Biochemist: The target is peptide methionine sulfoxide reductase from Agrococcus jejuensis.

Target sequence: MHHDDLDALVDRVPLGWSRHDVDGRAWGLTRVDHAEGRSSTIEGEELGGTGRMSANVWRTASGTHLKPCEMPAEQVLAVLRALPTTD

Starting minibinder: SDEDLVEFVLEQIETIEELLREAKSGDPSRHRRLLRQIKKQAKNLLDFIDEVIEEIERENDPDDEEVTKEKIKRLREFKKLLKQYIRKIEAAL

The two are predicted to dock like this:
Amino acid sequence: MHHDDLDALVDRVPLGWSRHDVDGRAWGLTRVDHAEGRSSTIEGEELGGTGRMSANVWRTASGTHLKPCEMPAEQVLAVLRALPTTD
Amino acid sequence: SDEDLVEFVLEQIETIEELLREAKSGDPSRHRRLLRQIKKQAKNLLDFIDEVIEEIERENDPDDEEVTKEKIKRLREFKKLLKQYIRKIEAAL
Repeated sequence: MHHDDLDALVDRVPLGWSRHDVDGRAWGLTRVDHAEGRSSTIEGEELGGTGRMSANVWRTASGTHLKPCEMPAEQVLAVLRALPTTD
Repeated sequence: SDEDLVEFVLEQIETIEELLREAKSGDPSRHRRLLRQIKKQAKNLLDFIDEVIEEIERENDPDDEEVTKEKIKRLREFKKLLKQYIRKIEAAL
């Protein structure tokens, strides 16, 4: 996973904890950035349900990389894509 | 460059060390969840290091073989360190 589309998806998640509607379900997402934004950790959970997502996002000279945490990348991407776009 | 990737890996190791310190100082009821999260990050970094080593080996220039060997050696040392952190986390879980 790389380049422009992933940056836009990650940008939809504010730093810290935030509450979102994901396909009609309430989710809590937590984003923490490290290394001046070159590394992000995004954790998400469905409030009152069992949905989860977890990934590291790494920005290197070769591009942006999504590293899902013990789950398929599509599980993470489905949640991010459901968030409202920014700008 | 290969050196930028080695520096990035080191930076991520330092991030993991910081997270481990924060897990120890945080809410005891969430300690295990934080350790599981850190373990996942460390495992992702192990996989990334393997990818970096593989790329360096594919692009190996015979004229720079000793420099290439040193980069791979450093990356393997980083893997050993990460495996030690993972074992410590597993023992704490």

All structures, and all gains or losses in binding, are computed rather than measured.

What does L19H do in the binder's first helix?

Structural biologist: It is predicted to weaken binding greatly. L19 rests against the target's H34, and with histidine there the binder has no reliable placement. A polar ring may be a poor substitute for leucine's hydrocarbon.

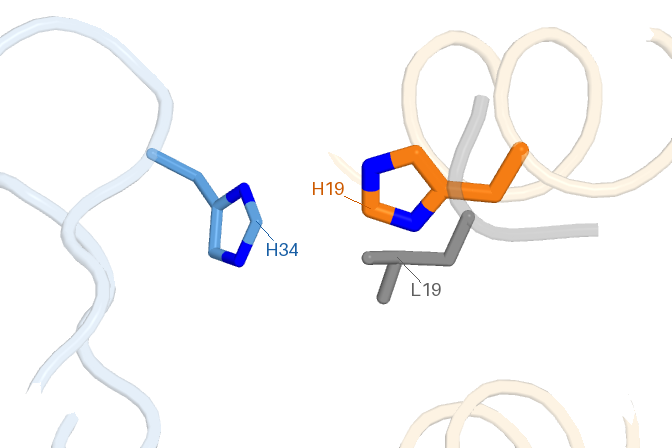
L19H is shown near target H34, with the old side chain gray, the new one orange and the target blue. Only one of the repeated predictions is pictured each time, with dashes for its possible hydrogen bonds; a bond that most other predictions lack is treated as absent in the text.

Biochemist: What about F8L, in the same helix?

Structural biologist: Predicted affinity rises sharply, making this the running best. F8 lies against target R38, W58 and T60, whereas leucine keeps only R38. However, binder Q12 now touches and hydrogen-bonds to target W58, and binder N44 settles against target N56, although L19 leaves target H34. Removing the bulky ring may let neighboring side chains fit better.

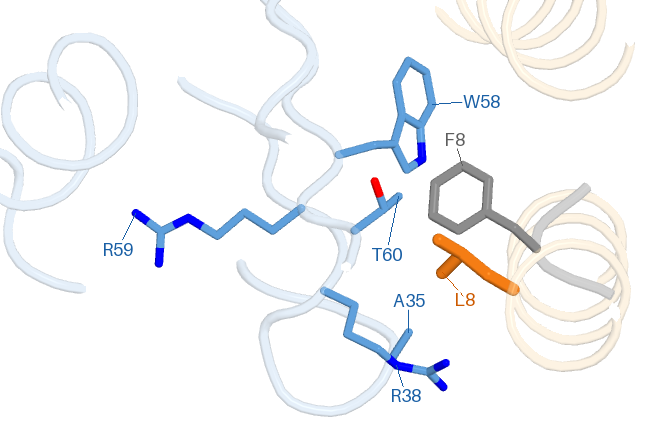
F8L is shown with target A35, R38, W58, R59 and T60.

Biochemist: Keeping L8, how does E51D in the second helix fare?

Structural biologist: It is predicted to strengthen binding and is carried forward. Both acids touch and hydrogen-bond to target H65 and form a salt bridge with target K67. The contacts don't explain the gain, though the shorter aspartate may have less flexibility to lose.

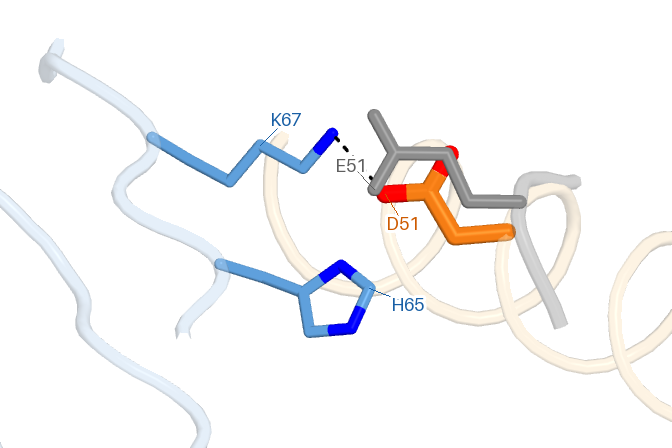
E51D is shown beside target H65 and K67.

Biochemist: And E55Q, one turn farther along?

Structural biologist: Predicted affinity falls, so E55 stays. Glutamine preserves the hydrogen bond to target S62 but loses glutamate's packing against it, and binder K40 loses contact with target C69. The hydrogen bond alone seems not to capture what glutamate contributes.

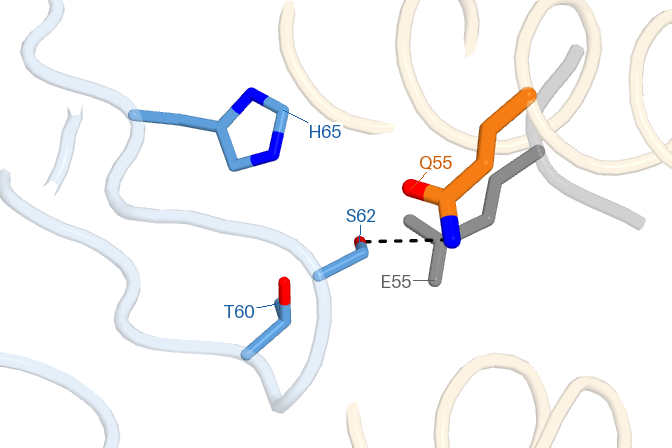
E55Q is shown with target T60, S62 and H65.

Biochemist: What happens with Q37L/L45H/E55R, all in the second helix?

Structural biologist: This variant is predicted to bind far more weakly, with no dependable bound structure. In the running best, Q37 hydrogen-bonds to target E43, L45 lies against target W58, and E55 hydrogen-bonds to target S62. The mutations remove an amide, make a hydrophobic contact polar and reverse a charge, so any could be responsible.

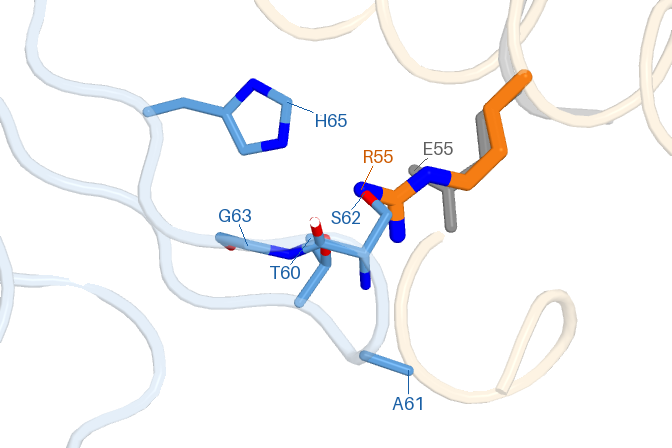
E55R is overlaid on the earlier design's pose, near target T60, S62 and H65.

Biochemist: How about V52M by itself?

Structural biologist: Predicted affinity is essentially unchanged, and the running best keeps valine. V52 has no steady partner, while methionine reaches target H65 and binder L8 gains target W58. Meanwhile, binder D51 loses its contacts with H65, and binder L5 leaves target T60. The gains and losses may cancel.

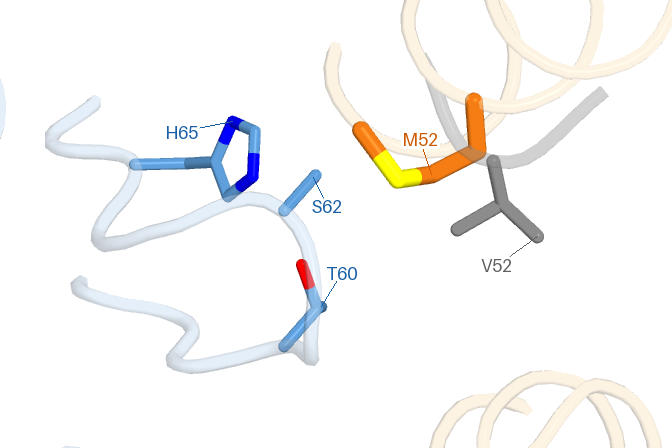
V52M is shown with target T60, S62 and H65.

Biochemist: What does Q41S/L45I/R58Y do?

Structural biologist: It is predicted to destabilize the complex severely, leaving the binder's placement uncertain. Beforehand, binder Q41 only grazes target T41 and N56, binder R58 grazes target S62, and L45 sits against target W58. Isoleucine branches closer to the backbone and might fit that tryptophan poorly, but its effect isn't isolated.

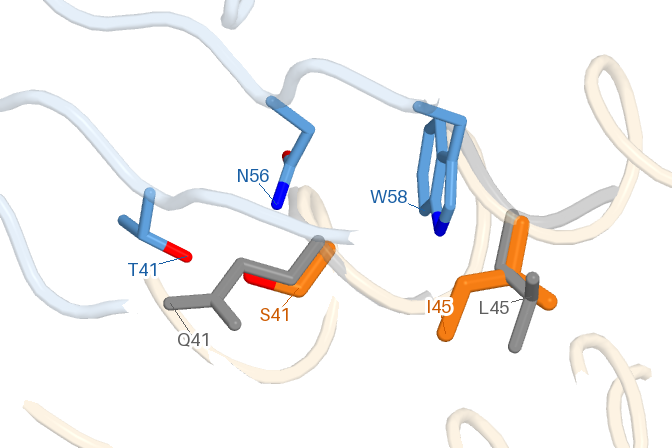
Q41S/L45I is overlaid on the earlier design's pose, with target T41, N56 and W58.

Biochemist: And D4N/L8I/R58M?

Structural biologist: Predicted affinity falls steeply. Isoleucine still meets target R38, as leucine does. The faint contacts of binder D4 with target R38 and binder R58 with target S62 disappear, and binder K40 loses target C69. These modest changes don't readily explain so large a drop.

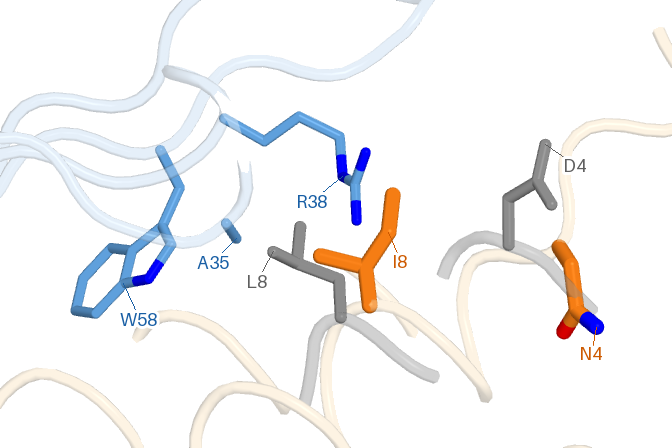
D4N/L8I is shown with target A35, R38 and W58.

Biochemist: What comes of K40R, in the second helix?

Structural biologist: It is predicted to diminish binding greatly. Lysine lies along target C69 and E70, whereas arginine only brushes target E43 and E70. The positive charge is preserved, which suggests that the broad guanidinium group fits this loop poorly.

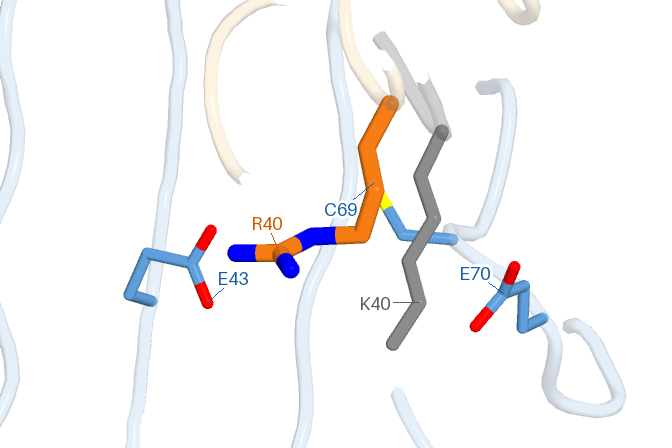
K40R is shown near target E43, C69 and E70.

Biochemist: What about L8F, now that D51 is present?

Structural biologist: The variant is predicted to bind much more weakly. Phenylalanine keeps target R38 and regains W58 and T60, but binder Q12 loses its hold on W58, and binder N44 no longer packs against target N56. This mirrors F8L and suggests that extra contacts at one position can cost better ones nearby.

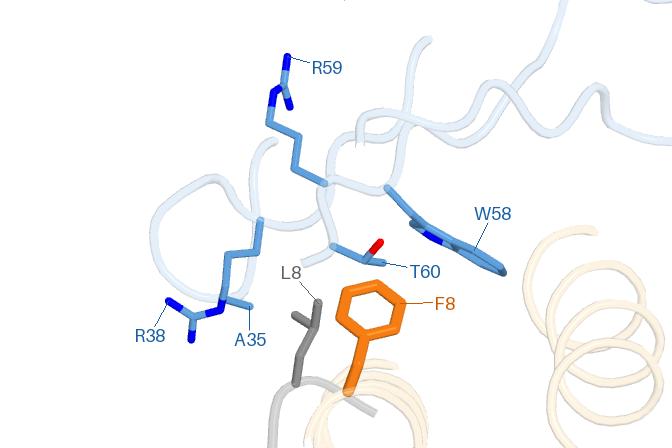
L8F is shown with target A35, R38, W58, R59 and T60.

Biochemist: How does F48V in the second helix turn out?

Structural biologist: It is predicted to weaken binding substantially. F48 spans target W58, T60 and H65, while valine meets W58 and K67. Binder L8 gains W58, but Q12 loses its hydrogen bond to that residue and N44 its packing there, and binder K40 leaves target E70. The aromatic ring probably helps seat the surrounding interface.

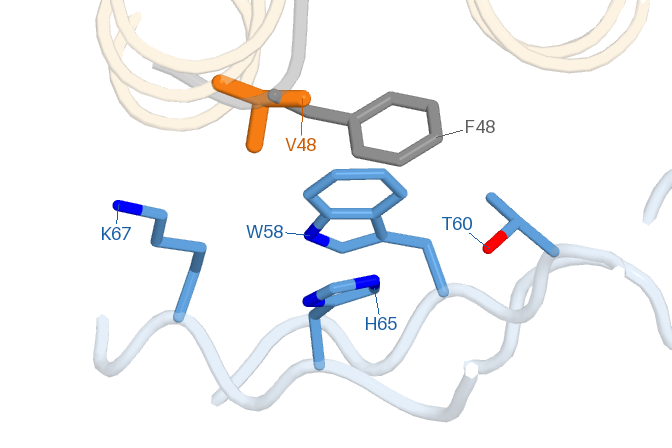
F48V is shown with target W58, T60, H65 and K67.

Biochemist: And the combination L8M/N44R/F48L?

Structural biologist: Predicted affinity falls dramatically, and no convincing complex emerges. In the running best, N44 hydrogen-bonds to target N56 and the backbone of target K67 and P68, an arrangement the much longer arginine is unlikely to reproduce. But the F48 ring is also gone, and the leucine against target R38 is replaced, so the cause is unresolved.

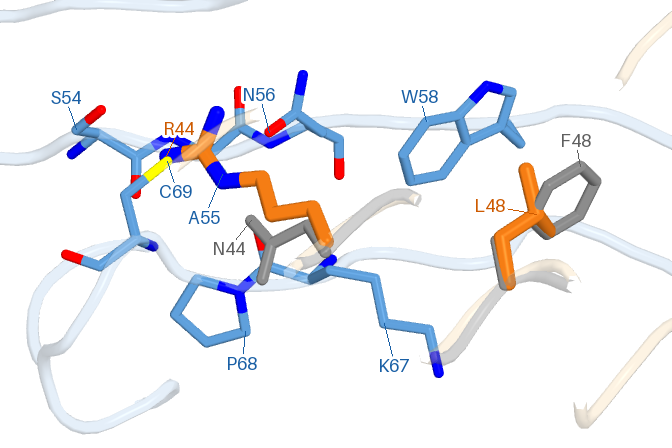
N44R/F48L is overlaid on the earlier design's pose, near target N56, W58, K67 and P68.

Biochemist: What does the single mutation L45Y do?

Structural biologist: It is predicted to destabilize the complex greatly. Leucine fits against target W58, while the tyrosine variant cannot be placed with confidence. There may be too little room for a larger ring carrying a polar hydroxyl.

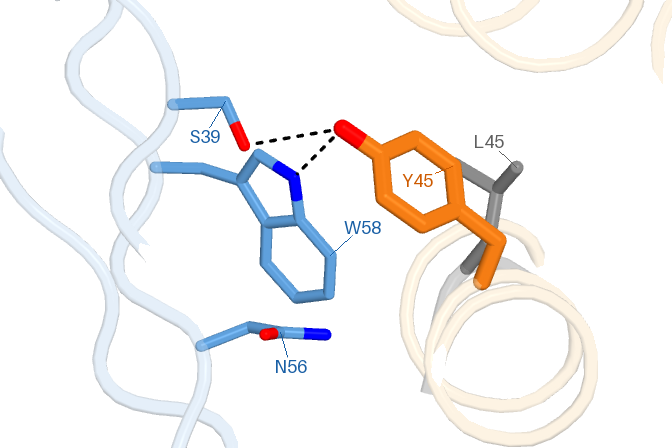
L45Y is shown with target S39, N56 and W58.

Biochemist: Back in the first helix, what about L8K?

Structural biologist: That variant is predicted to bind far more weakly, without a trustworthy bound arrangement. Leucine rests against target R38, so lysine would put a positive charge beside another, which plausibly causes repulsion.

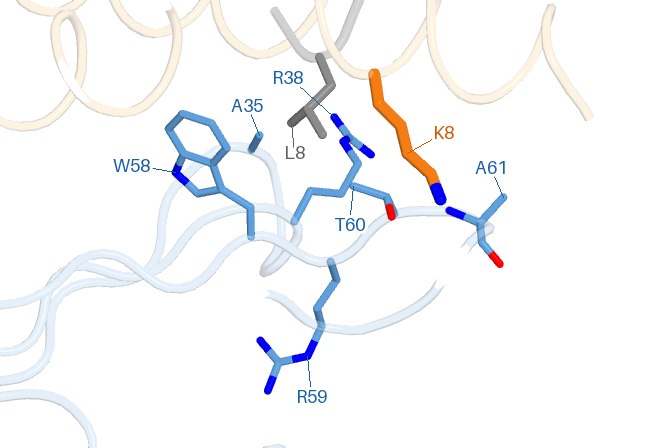
L8K is shown near target A35, R38, W58 and T60.

Biochemist: And D51I in the second helix?

Structural biologist: Predicted affinity falls a long way. Aspartate's hydrogen bond to target H65 and salt bridge with target K67 give way to glancing contacts. Since both glutamate and aspartate form those bonds, this spot appears to favor an acid.

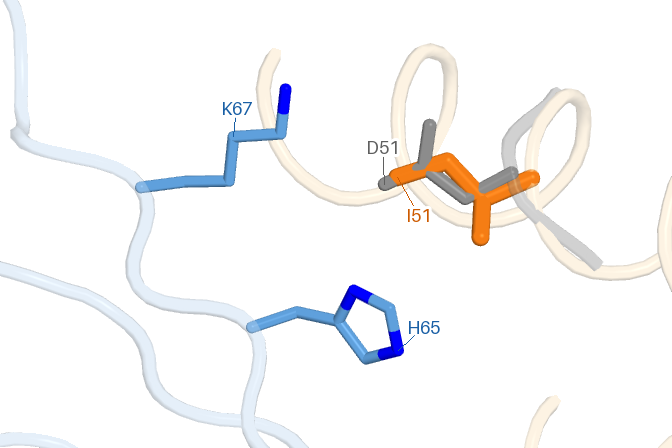
D51I is shown beside target H65 and K67.

Biochemist: How does E11R/L45V/E55D compare with the running best?

Structural biologist: It is predicted to diminish binding severely, and its docking is uncertain. E11R replaces the salt bridge to target R38 with a like charge, L45V shrinks the side chain against target W58, and E55D shortens the reach toward target S62. Each could hurt, but their effects can't be separated.

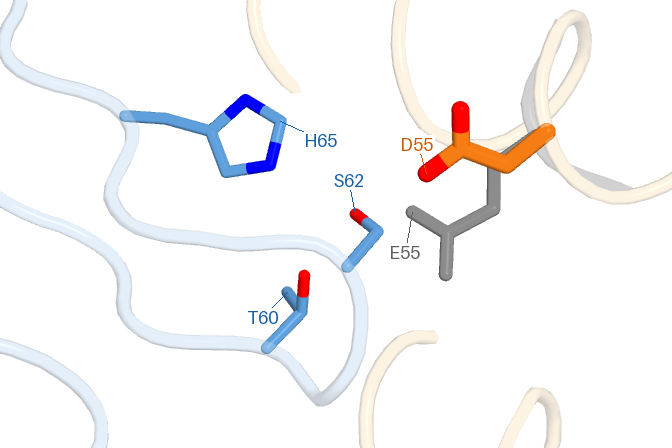
E55D is overlaid on the earlier design's pose, with target T60, S62 and H65.

Biochemist: What happens with K40N/Q41M/V52M?

Structural biologist: It is predicted to boost binding and becomes the running best. Asparagine keeps lysine's contacts with target C69 and E70, and M41 settles against target N56, which glutamine only skims. M52 repeats its earlier trade: it takes over target H65 from binder D51, while L8 gains target W58 and L5 loses target T60. Because V52M alone is about neutral, the gain may involve position 40, position 41 or the combination.

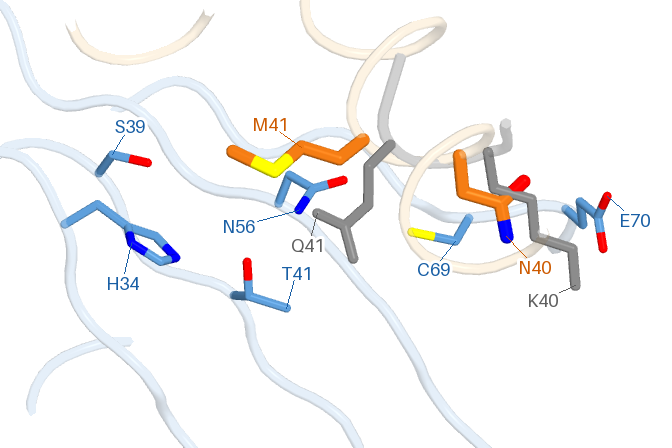
K40N/Q41M is shown near target T41, N56, C69 and E70.

Biochemist: With those three in place, what does R36I do?

Structural biologist: Predicted affinity stays about level, so R36 is retained. Neither side chain at this second-helix position touches the target steadily, which fits the lack of change.

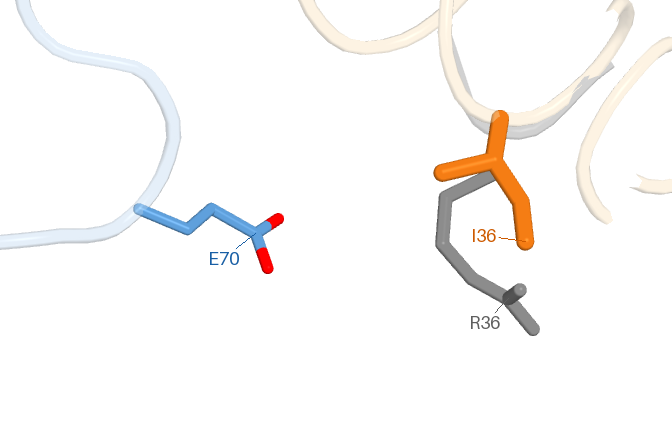
R36I is shown with target E70.

Biochemist: Which design is best overall?

Structural biologist: The one carrying F8L/K40N/Q41M/E51D/V52M. It is predicted to bind much more tightly than the starting design, and its interface is modelled with confidence.

Its sequence is: SDEDLVELVLEQIETIEELLREAKSGDPSRHRRLLRQIKNMAKNLLDFIDDMIEEIERENDPDDEEVTKEKIKRLREFKKLLKQYIRKIEAAL

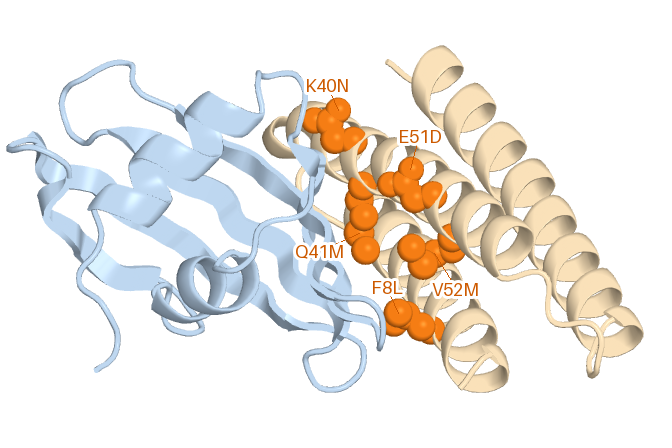
The final complex is shown with the target pale blue, the binder pale orange and the side chains that differ from the start as orange spheres.

Biochemist: So what does this target want from a binder?

Structural biologist: The predictions favor a close fit around target W58, supplied by binder L8, Q12, N44, L45 and F48. Size preferences differ by position: leucine is favored over phenylalanine at 8 and over tyrosine at 45, but phenylalanine over valine at 48. The two amides add hydrogen bonds, Q12 to target S39 and W58, and N44 to target N56 and the backbone of K67 and P68.

Around that center, the predictions favor acids on the binder: E11 facing target R38, the short D51 facing target K67, and E55 reaching target S62. The best design also sets T15 against target H34, N40 against target C69 and E70, M41 against target N56 and M52 against target H65, though the last three are favored only as a set.

The predictions argue against lysine at binder position 8, histidine at 19, arginine at 40, and replacing the acids with isoleucine at 51 or glutamine at 55. They also caution against choosing a side chain just because it touches more of the target, since it may do so at its neighbors' expense.